# Nanobody mutations against an RNA polymerase subunit H/Rpb5 domain protein

The target is an RNA polymerase subunit H/Rpb5 C-terminal domain-containing protein from a viral metagenome.

Target sequence: MDSNNSYIKQLYTARNNIISYLKNNGYDCEEFDHFCIEEINIMKNTDELSFMVSNTLGEKCYIKYVIDESYKHNVLKKTNFPGIIYDIFVDPDKKVLGKKDTLLIITTNYSEDSMHQIIKSAWEIDNHFIVLFTLAHLQINILNHSYVPKHIKLTDDEKMEFLKTYNVNETQIPEISRFDPVARAICLKPNDVCKIIRYDKISFNNDYYRICVS

Starting nanobody, numbered sequentially along the chain: QVQLVESGGGLVQAGDSLRVSCAGSGFTDNLIYMGWFRQAPGKEREFVASIFGTGVTLYADSVRGRFTISRDNAESMMYLQMNSLKPEDTAVYYCAAEELIVTPGFSVRFVLYWGQGTQVTVSS

This is the structural model for those sequences.
Amino acid sequence: MDSNNSYIKQLYTARNNIISYLKNNGYDCEEFDHFCIEEINIMKNTDELSFMVSNTLGEKCYIKYVIDESYKHNVLKKTNFPGIIYDIFVDPDKKVLGKKDTLLIITTNYSEDSMHQIIKSAWEIDNHFIVLFTLAHLQINILNHSYVPKHIKLTDDEKMEFLKTYNVNETQIPEISRFDPVARAICLKPNDVCKIIRYDKISFNNDYYRICVS
Amino acid sequence: QVQLVESGGGLVQAGDSLRVSCAGSGFTDNLIYMGWFRQAPGKEREFVASIFGTGVTLYADSVRGRFTISRDNAESMMYLQMNSLKPEDTAVYYCAAEELIVTPGFSVRFVLYWGQGTQVTVSS
Repeated sequence: MDSNNSYIKQLYTARNNIISYLKNNGYDCEEFDHFCIEEINIMKNTDELSFMVSNTLGEKCYIKYVIDESYKHNVLKKTNFPGIIYDIFVDPDKKVLGKKDTLLIITTNYSEDSMHQIIKSAWEIDNHFIVLFTLAHLQINILNHSYVPKHIKLTDDEKMEFLKTYNVNETQIPEISRFDPVARAICLKPNDVCKIIRYDKISFNNDYYRICVS
Repeated sequence: QVQLVESGGGLVQAGDSLRVSCAGSGFTDNLIYMGWFRQAPGKEREFVASIFGTGVTLYADSVRGRFTISRDNAESMMYLQMNSLKPEDTAVYYCAAEELIVTPGFSVRFVLYWGQGTQVTVSS
């Protein structure tokens, strides 16, 4: 089997799964959905895979592919990642995202330790929100996985109602890492709260809540 | 807990073939891929080959056409057949596997496991 053909199949699968996440998160993906494998291959070869979507509040999500024309590891590096962030969020000539927006990066890098530190710093210092996936991570649909319960991100108003109703403060809520694959798929920011829903109708009173941490 | 144990390394001459194996245990149903990486002295660990749950394989350009990755799910074994070996293939070869893990508390993680490595040395 040609390794380039296998790479294109992985890109196709990852695209379908990321579109699924974006739709779940309320983004309008119609313009960028429904491409076949042959179209994905052309877009890869012409550097046209990256795309931007918006929700009804005008908040943007930029899906940026950081990949090569053939499959290579470590395309996203400690040395180039900060420049990418600067270009997208800061540079007056190139910036396309603001503080309410999301940068979602798809790459081939399998080691995430140094990338997670950069992602943490971008949020803590500048409030730039970044989510990172590898192609391998996107070969499965995390949100539709049979072992993964539904996670619903609460709005700010819903979070305040939850805190009041249960008479709790944020430090009393069990934590979920922002790097949890589900937290990434639903774009939880630090201090967002999500509700975890079981499908067991008989014990529905045991809804679970988690607060996102860095 | 996933455990990966490599075997089959050794000393061979340039042009020879060698087959390395990885015995795996403790996998869940949520395996994303298995693969091989290698590390030569003084160099960073580099990708060699991977095989995904779908059967899709990927190879580094430096080994394409010479190495073949395969998997026997019934025996929980992965193999790397290395043909036409060159001195620059000398390295410690590591088996790797990545899974999606869901805990009873609904924490979800990508977990990457590594074996201890097996030495492959190719002399001229």

Every structure here, and every gain, loss or lack of change in binding, is estimated by computation rather than measured.

## Round 1: F52Q + L58F + V102W + R109I

The nanobody's Phe52 lies against target Gln10, Ala136 and Gln139, its Leu58 against Ser6 and Tyr71, and its Val102 against Tyr147, while its Arg109 grazes Pro181. Predicted binding is sharply reduced. The variant cannot be placed reliably on the target, so there are no new contacts to read. Losing the Phe52 ring may matter, but the mutations cannot be separated.

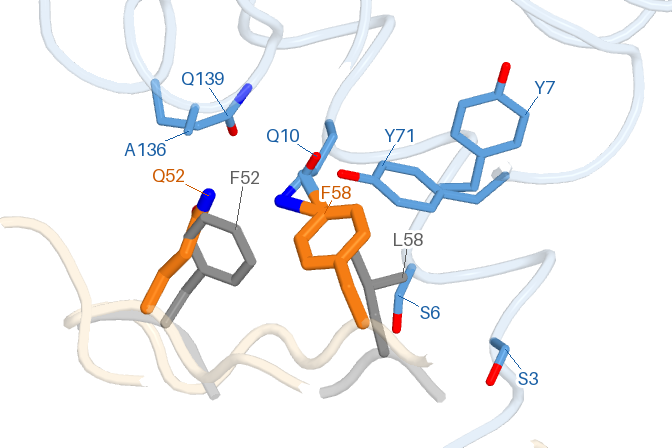
L58F and F52Q near target Ser6, Gln10, Tyr71 and Ala136, with old side chains gray, new ones orange and target residues blue. Only one of the repeated predictions is pictured each time, with dashes for its possible hydrogen bonds; the text counts only contacts that most of the models share.

## Round 2: N30I

Asn30, in CDR1, hydrogen-bonds to target His145 and rests against both it and Tyr147. With isoleucine here, the nanobody is expected to be a much weaker binder, and no dependable complex emerges. Isoleucine is similar in size, but its side chain cannot hydrogen-bond, which suggests that the polar link to His145 matters.

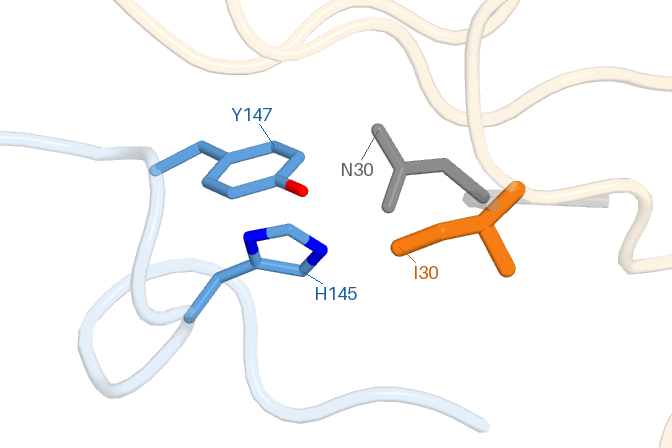
N30I, overlaid on the template's pose, beside target His145 and Tyr147.

## Round 3: N30I + V56L + L100S + G105S

Besides Asn30, this round alters the binder's Val56, which touches target Ser6; Leu100, which sits against target Ile140, His145 and Pro181; and Gly105, whose backbone bonds to target Arg210. Predicted binding falls steeply, and the binding mode is unresolved. N30I did as much alone, so we learn little about its companions.

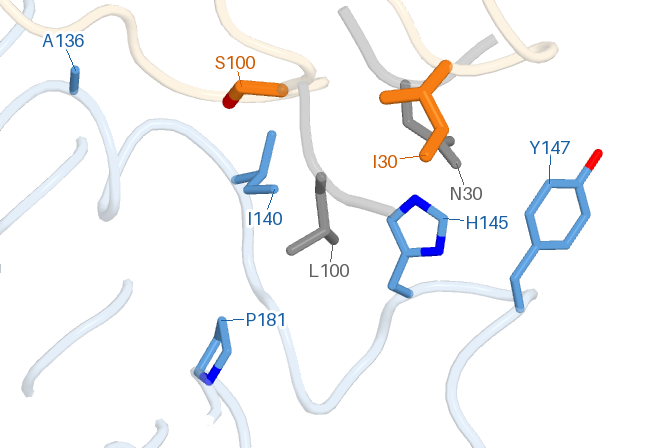
L100S and N30I, overlaid on the template's pose, near target Ile140, His145, Tyr147 and Pro181.

## Round 4: D29E + F52H

Binder Asp29 only brushes target Tyr147, whereas Phe52 is well engaged with target Gln10, Ala136 and Gln139. The pair greatly reduces predicted binding and leaves no trustworthy pose. Histidine keeps a ring but is smaller and more polar, making it the likelier cause, though it is not tested alone.

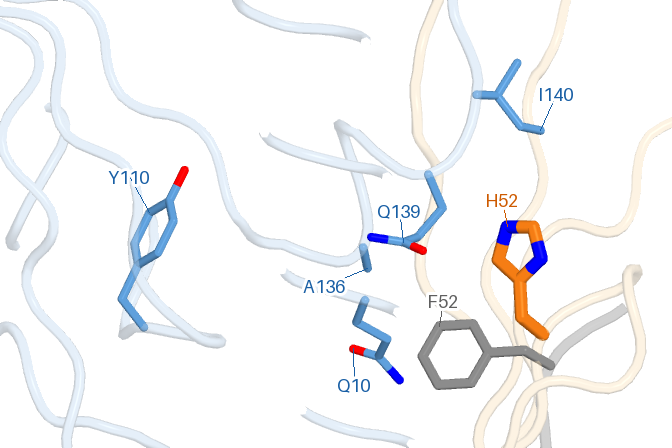
F52H among target Gln10, Ala136, Gln139 and Ile140.

## Round 5: L58R + F110L

Binder Leu58 contacts target Ser6 and Tyr71, and Phe110 in CDR3 nestles among target Phe133, His137, Ile142, Pro181 and Arg184. A far weaker binder is predicted, with no settled orientation. Leucine may underfill the space around position 110, or arginine may disturb the packing at 58.

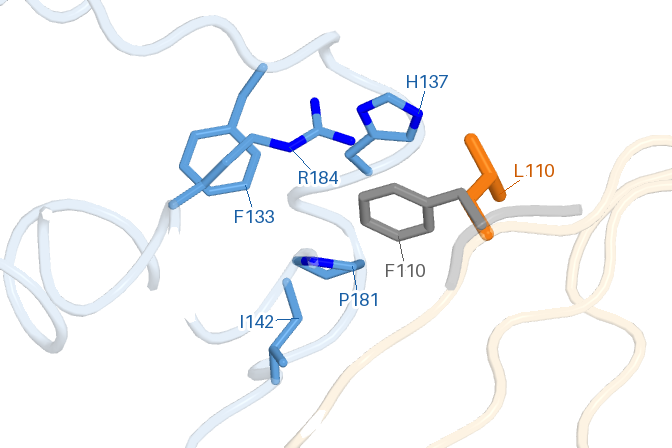
F110L, overlaid on the template's pose, among target Phe133, His137, Ile142, Pro181 and Arg184.

## Round 6: F106G + V108S

In CDR3, Phe106 lies on target Pro149, Ile196 and Tyr208. Binder Val108 touches target Pro181 and Val182 and bonds through its backbone to Asp180. Predicted binding is greatly improved, and this variant replaces the starting design as the template.

Ser108 keeps the backbone bond and adds a side-chain hydrogen bond to Asp180, while Gly106 only skims the surface. Elsewhere, binder Asp29 gains a hydrogen bond to target Tyr147, and the backbone of binder Pro104 gains one to target Arg198. A hydroxyl suits a carboxylate neighbour, and glycine may let the loop settle closer, but the credit cannot be divided.

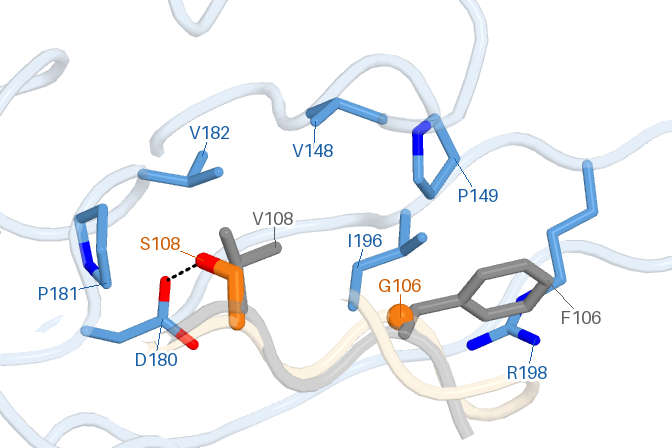
V108S and F106G near target Pro149, Asp180, Pro181, Ile196 and Arg198.

## Round 7: N30T + Y33H + V56L + L58R

In the new template, Asn30 bonds to target His145 and touches Tyr147, Tyr33 meets target Ala136, Val56 meets target Ser6, and Leu58 lies on target Tyr7 and Tyr71. These mutations strongly reduce predicted binding.

The nanobody shifts. Thr30 keeps the His145 bond but leaves Tyr147, and Arg58 leaves Tyr71, although His33 holds its contact and Leu56 also reaches target Lys9. Binder Asp29, Phe47 and Leu100 lose contacts too, suggesting a poorer fit across the interface.

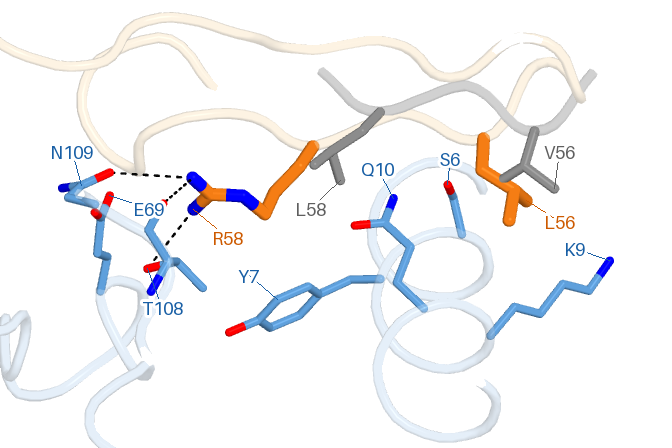
L58R and V56L near target Ser6, Tyr7, Lys9 and Gln10.

## Round 8: Y33G + R109K

Binder Tyr33 rests on target Ala136, and binder Arg109 scarcely reaches target Pro181. The variant is expected to bind much more weakly. Gly33 makes no lasting contact, while Lys109 is as peripheral as the arginine was. The likelier cost is removing the tyrosine, which may both leave a gap and loosen CDR1.

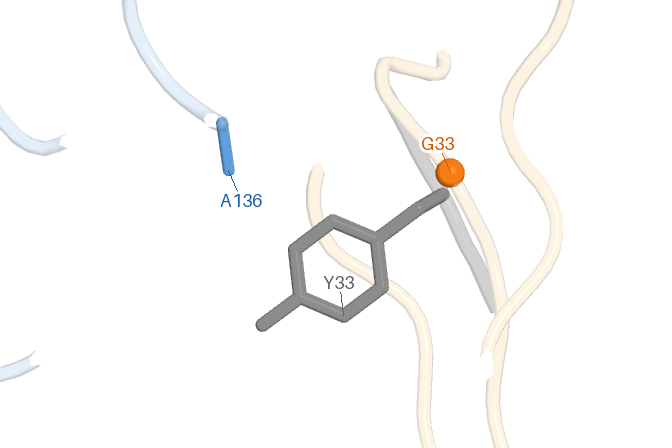
Y33G beside target Ala136.

## Round 9: N30D + L100N

The binder's Asn30 and Leu100 both meet target His145, and the leucine also covers target Ile140 and Pro181. Predicted binding drops heavily, with no credible complex to inspect. A polar amide probably suits the leucine's greasy surroundings poorly, and aspartate at 30 trades a hydrogen-bond donor for a charge. Either could be responsible.

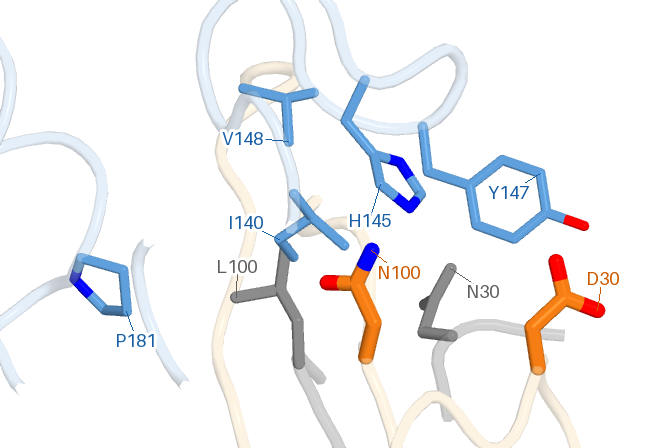
L100N and N30D, overlaid on the template's pose, near target Ile140, His145, Tyr147 and Pro181.

## Round 10: T54N

Thr54, in CDR2, has no persistent contact with the target. Asparagine here improves predicted binding and joins the template. Asn54 makes no steady contact either, although framework Phe47 now rests on target His73. An indirect effect on the loop is possible, but the contacts do not really explain the gain.

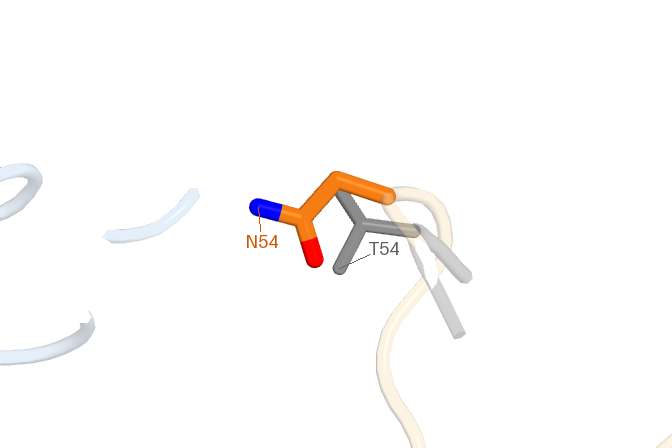
T54N, with no target residue close enough to be drawn.

## Round 11: V56N + G105D + S107Y + R109K

Binder Val56 touches target Ser6 and Lys9, and the Gly105 backbone bonds to target Arg210. Binder Ser107 and Arg109 just graze target Asp180 and Pro181, respectively. The result is expected to be a stronger binder, and all four mutations are carried forward.

Tyr107 lies against target Ile176 and Arg210, hydrogen-bonding to that arginine and to the backbone of Glu175. Asp105 retains the backbone bond, and its charge may complement Arg210. Asn56 and Lys109 make only glancing contact. The tyrosine is the most plausible source of the gain, though it is not isolated.

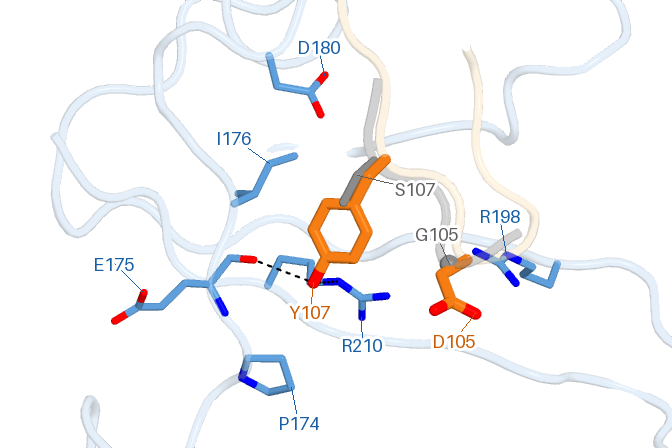
S107Y and G105D near target Glu175, Ile176, Arg198 and Arg210.

## Round 12: P104Y

Binder Pro104 bonds through its backbone to target Arg198. Predicted binding is essentially unchanged, and the template keeps its proline. Tyr104 makes the same bond, as one might expect of a main-chain interaction. Binder Phe37 and Trp114 pick up contacts with the target's Tyr110, without evident benefit.

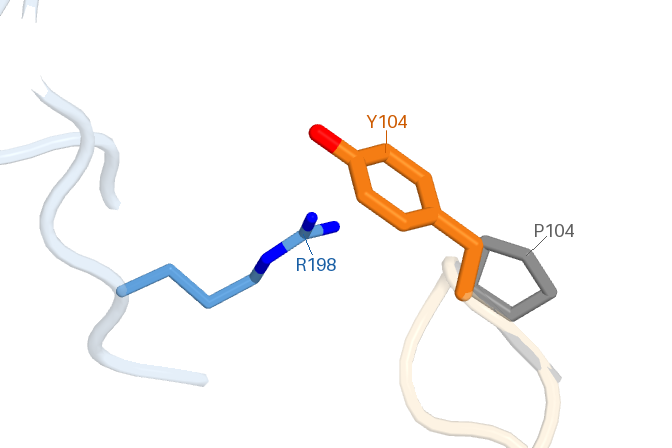
P104Y beside target Arg198.

## Round 13: N56K + S108A

Binder Asn56 skims target Ser6 and Lys9, while Ser108 holds target Asp180 by both backbone and side chain. The reduction in predicted binding is large. Lys56 now lies against target Lys9, and Ala108 keeps the backbone bond and the Pro181 contact but lacks the hydroxyl. The lost hydrogen bond is a likely cause, though bringing like charges together could also hurt.

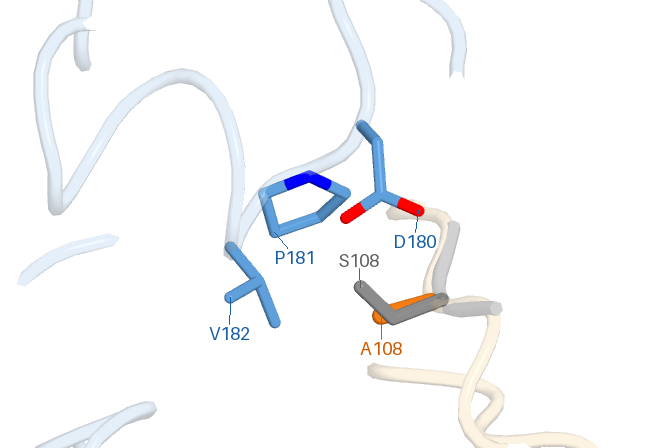
S108A beside target Asp180, Pro181 and Val182.

## Round 14: L58F + D105G + G106F + S108V

Binder Leu58 now contacts target Ser6, Tyr7, Gln10 and Tyr71. The other mutations restore starting residues in CDR3, where Asp105 bonds to target Arg210, Gly106 hardly touches anything and Ser108 bonds to target Asp180. A much weaker binder is expected.

Phe58 keeps the leucine's partners, and Phe106 and Val108 add nonpolar contacts. However, the side-chain bond to Asp180 disappears, binder Pro104 loses target Arg198, and binder Phe110 loses target Phe133. This largely mirrors round 6, suggesting that the loop's hydrogen bonds and seating count for more than bulk.

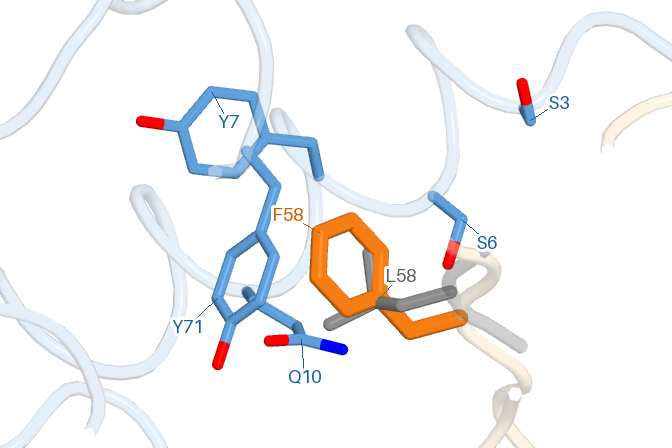
L58F among target Ser6, Tyr7, Gln10 and Tyr71.

## Round 15: N30S + P104R + D105K + Y107F

Each of these binder residues hydrogen-bonds to the target: Asn30 to His145, Pro104 to Arg198, Asp105 to Arg210, and Tyr107 to Glu175 and Arg210. Predicted binding is severely reduced.

The nanobody moves and all those bonds vanish, although Phe107 still lies on target Ile176 and Arg210. Serine may be too short at 30, phenylalanine lacks the hydroxyl, and the new positive charges probably repel the target's arginines. Their separate shares are unknown.

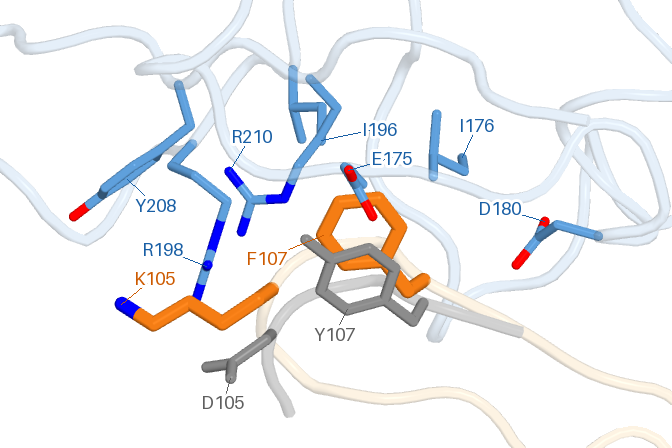
Y107F and D105K near target Glu175, Ile176, Arg198 and Arg210.

## Round 16: L100D

Binder Leu100 covers target Ile140, His145 and Pro181. This mutation alone makes for a far weaker predicted binder, with no reliable placement. Burying a carboxylate against a largely nonpolar patch probably strips away its water without offering enough in return.

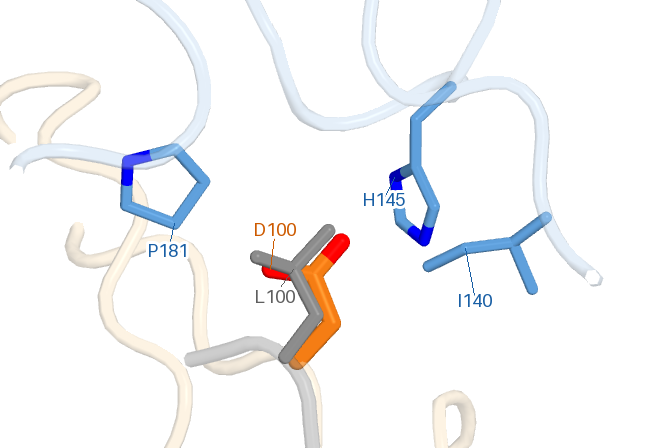
L100D, overlaid on the template's pose, beside target Ile140, His145 and Pro181.

## Round 17: I32W + L100F

Binder Ile32 touches target Ala136 and Ile140, sharing the latter with Leu100. Enlarging both greatly reduces predicted binding. Trp32 additionally reaches target His137, and Phe100 reaches target Ile142 and Val148. Meanwhile, binder Tyr33, Leu58 and Ser108 lose their packing against target Ala136, Ser6 and Pro181, respectively. The larger rings seem to prop the surfaces apart.

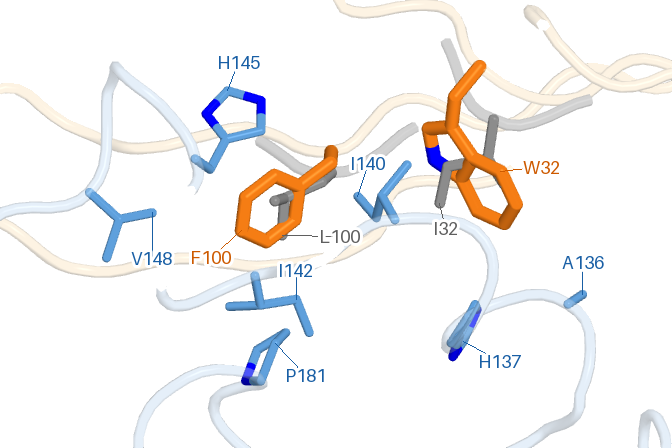
L100F and I32W among target Ala136, His137, Ile140, Ile142 and Val148.

## Round 18: N30G + D105G + G106F + F110L

Binder Asn30 and Asp105 bond to target His145 and Arg210, respectively. Gly106 skims target Pro149, and Phe110 fills the site around target Phe133 and Ile142. Predicted binding is far lower, and no convincing complex is found. Losing the amide at 30 and the ring at 110 are both plausible causes, as is restoring bulk at 106.

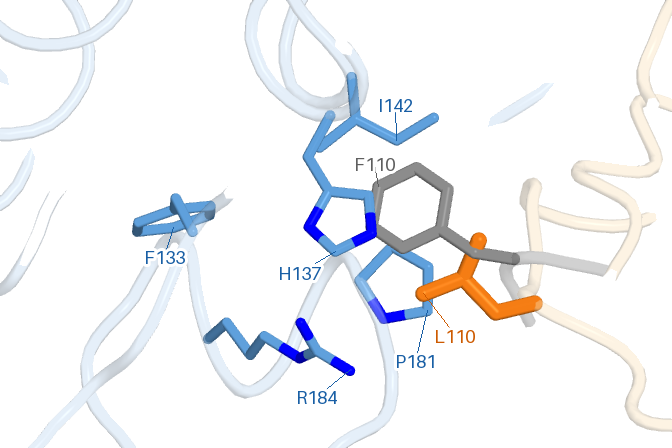
F110L among target Phe133, His137, Ile142, Pro181 and Arg184.

## The final design and what the predictions favor

The best design is the template from round 11, which carries T54N + V56N + G105D + F106G + S107Y + V108S + R109K. It is expected to be a much stronger binder than the start, and its interface is modelled with confidence.

Final sequence: QVQLVESGGGLVQAGDSLRVSCAGSGFTDNLIYMGWFRQAPGKEREFVASIFGNGNTLYADSVRGRFTISRDNAESMMYLQMNSLKPEDTAVYYCAAEELIVTPDGYSKFVLYWGQGTQVTVSS

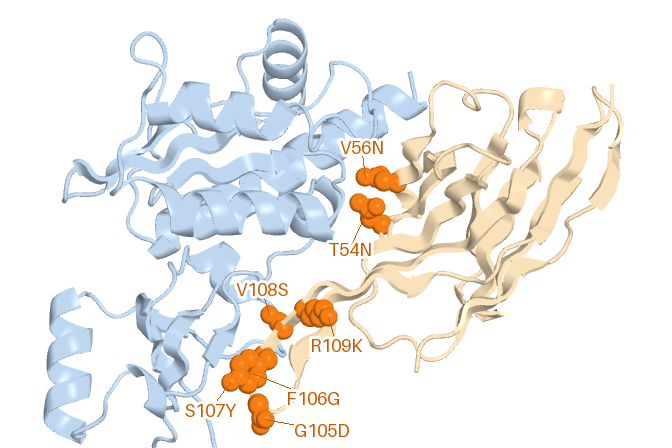
The whole final complex, with the target pale blue, the binder pale orange and side chains that differ from the start as orange spheres.

The predictions favor a snug nonpolar core. Binder Leu100 covers target Ile140 and Pro181, Phe110 sits by target Phe133 and Ile142, and Ile32, Tyr33 and Phe52 gather around target Ala136. Binder Leu58 and framework Phe37 and Phe47 extend the contact to target Tyr71 and His73.

Around that core, they favor well-placed hydrogen bonds from binder to target: Asn30 to His145, Ser108 to Asp180, and Tyr107 to Glu175 and Arg210. The bond from binder Glu98 to target His137 is present at both start and finish but is untested. The CDR3 backbone engages target Arg198 and Arg210, apparently helped by glycine at 106. Binder position 104 accepts proline or tyrosine, and asparagine is preferred to threonine at 54 for reasons that remain unclear.

The clearest things to avoid in the binder, each shown by a single mutation, are isoleucine at 30 and aspartate at 100. With less certainty, the combined mutations argue against large rings at 32, 100 and 106, shrinking the aromatics at 33, 52 and 110, removing the hydroxyls at 107 and 108, and placing positive charges beside the target's Lys9, Arg198 or Arg210.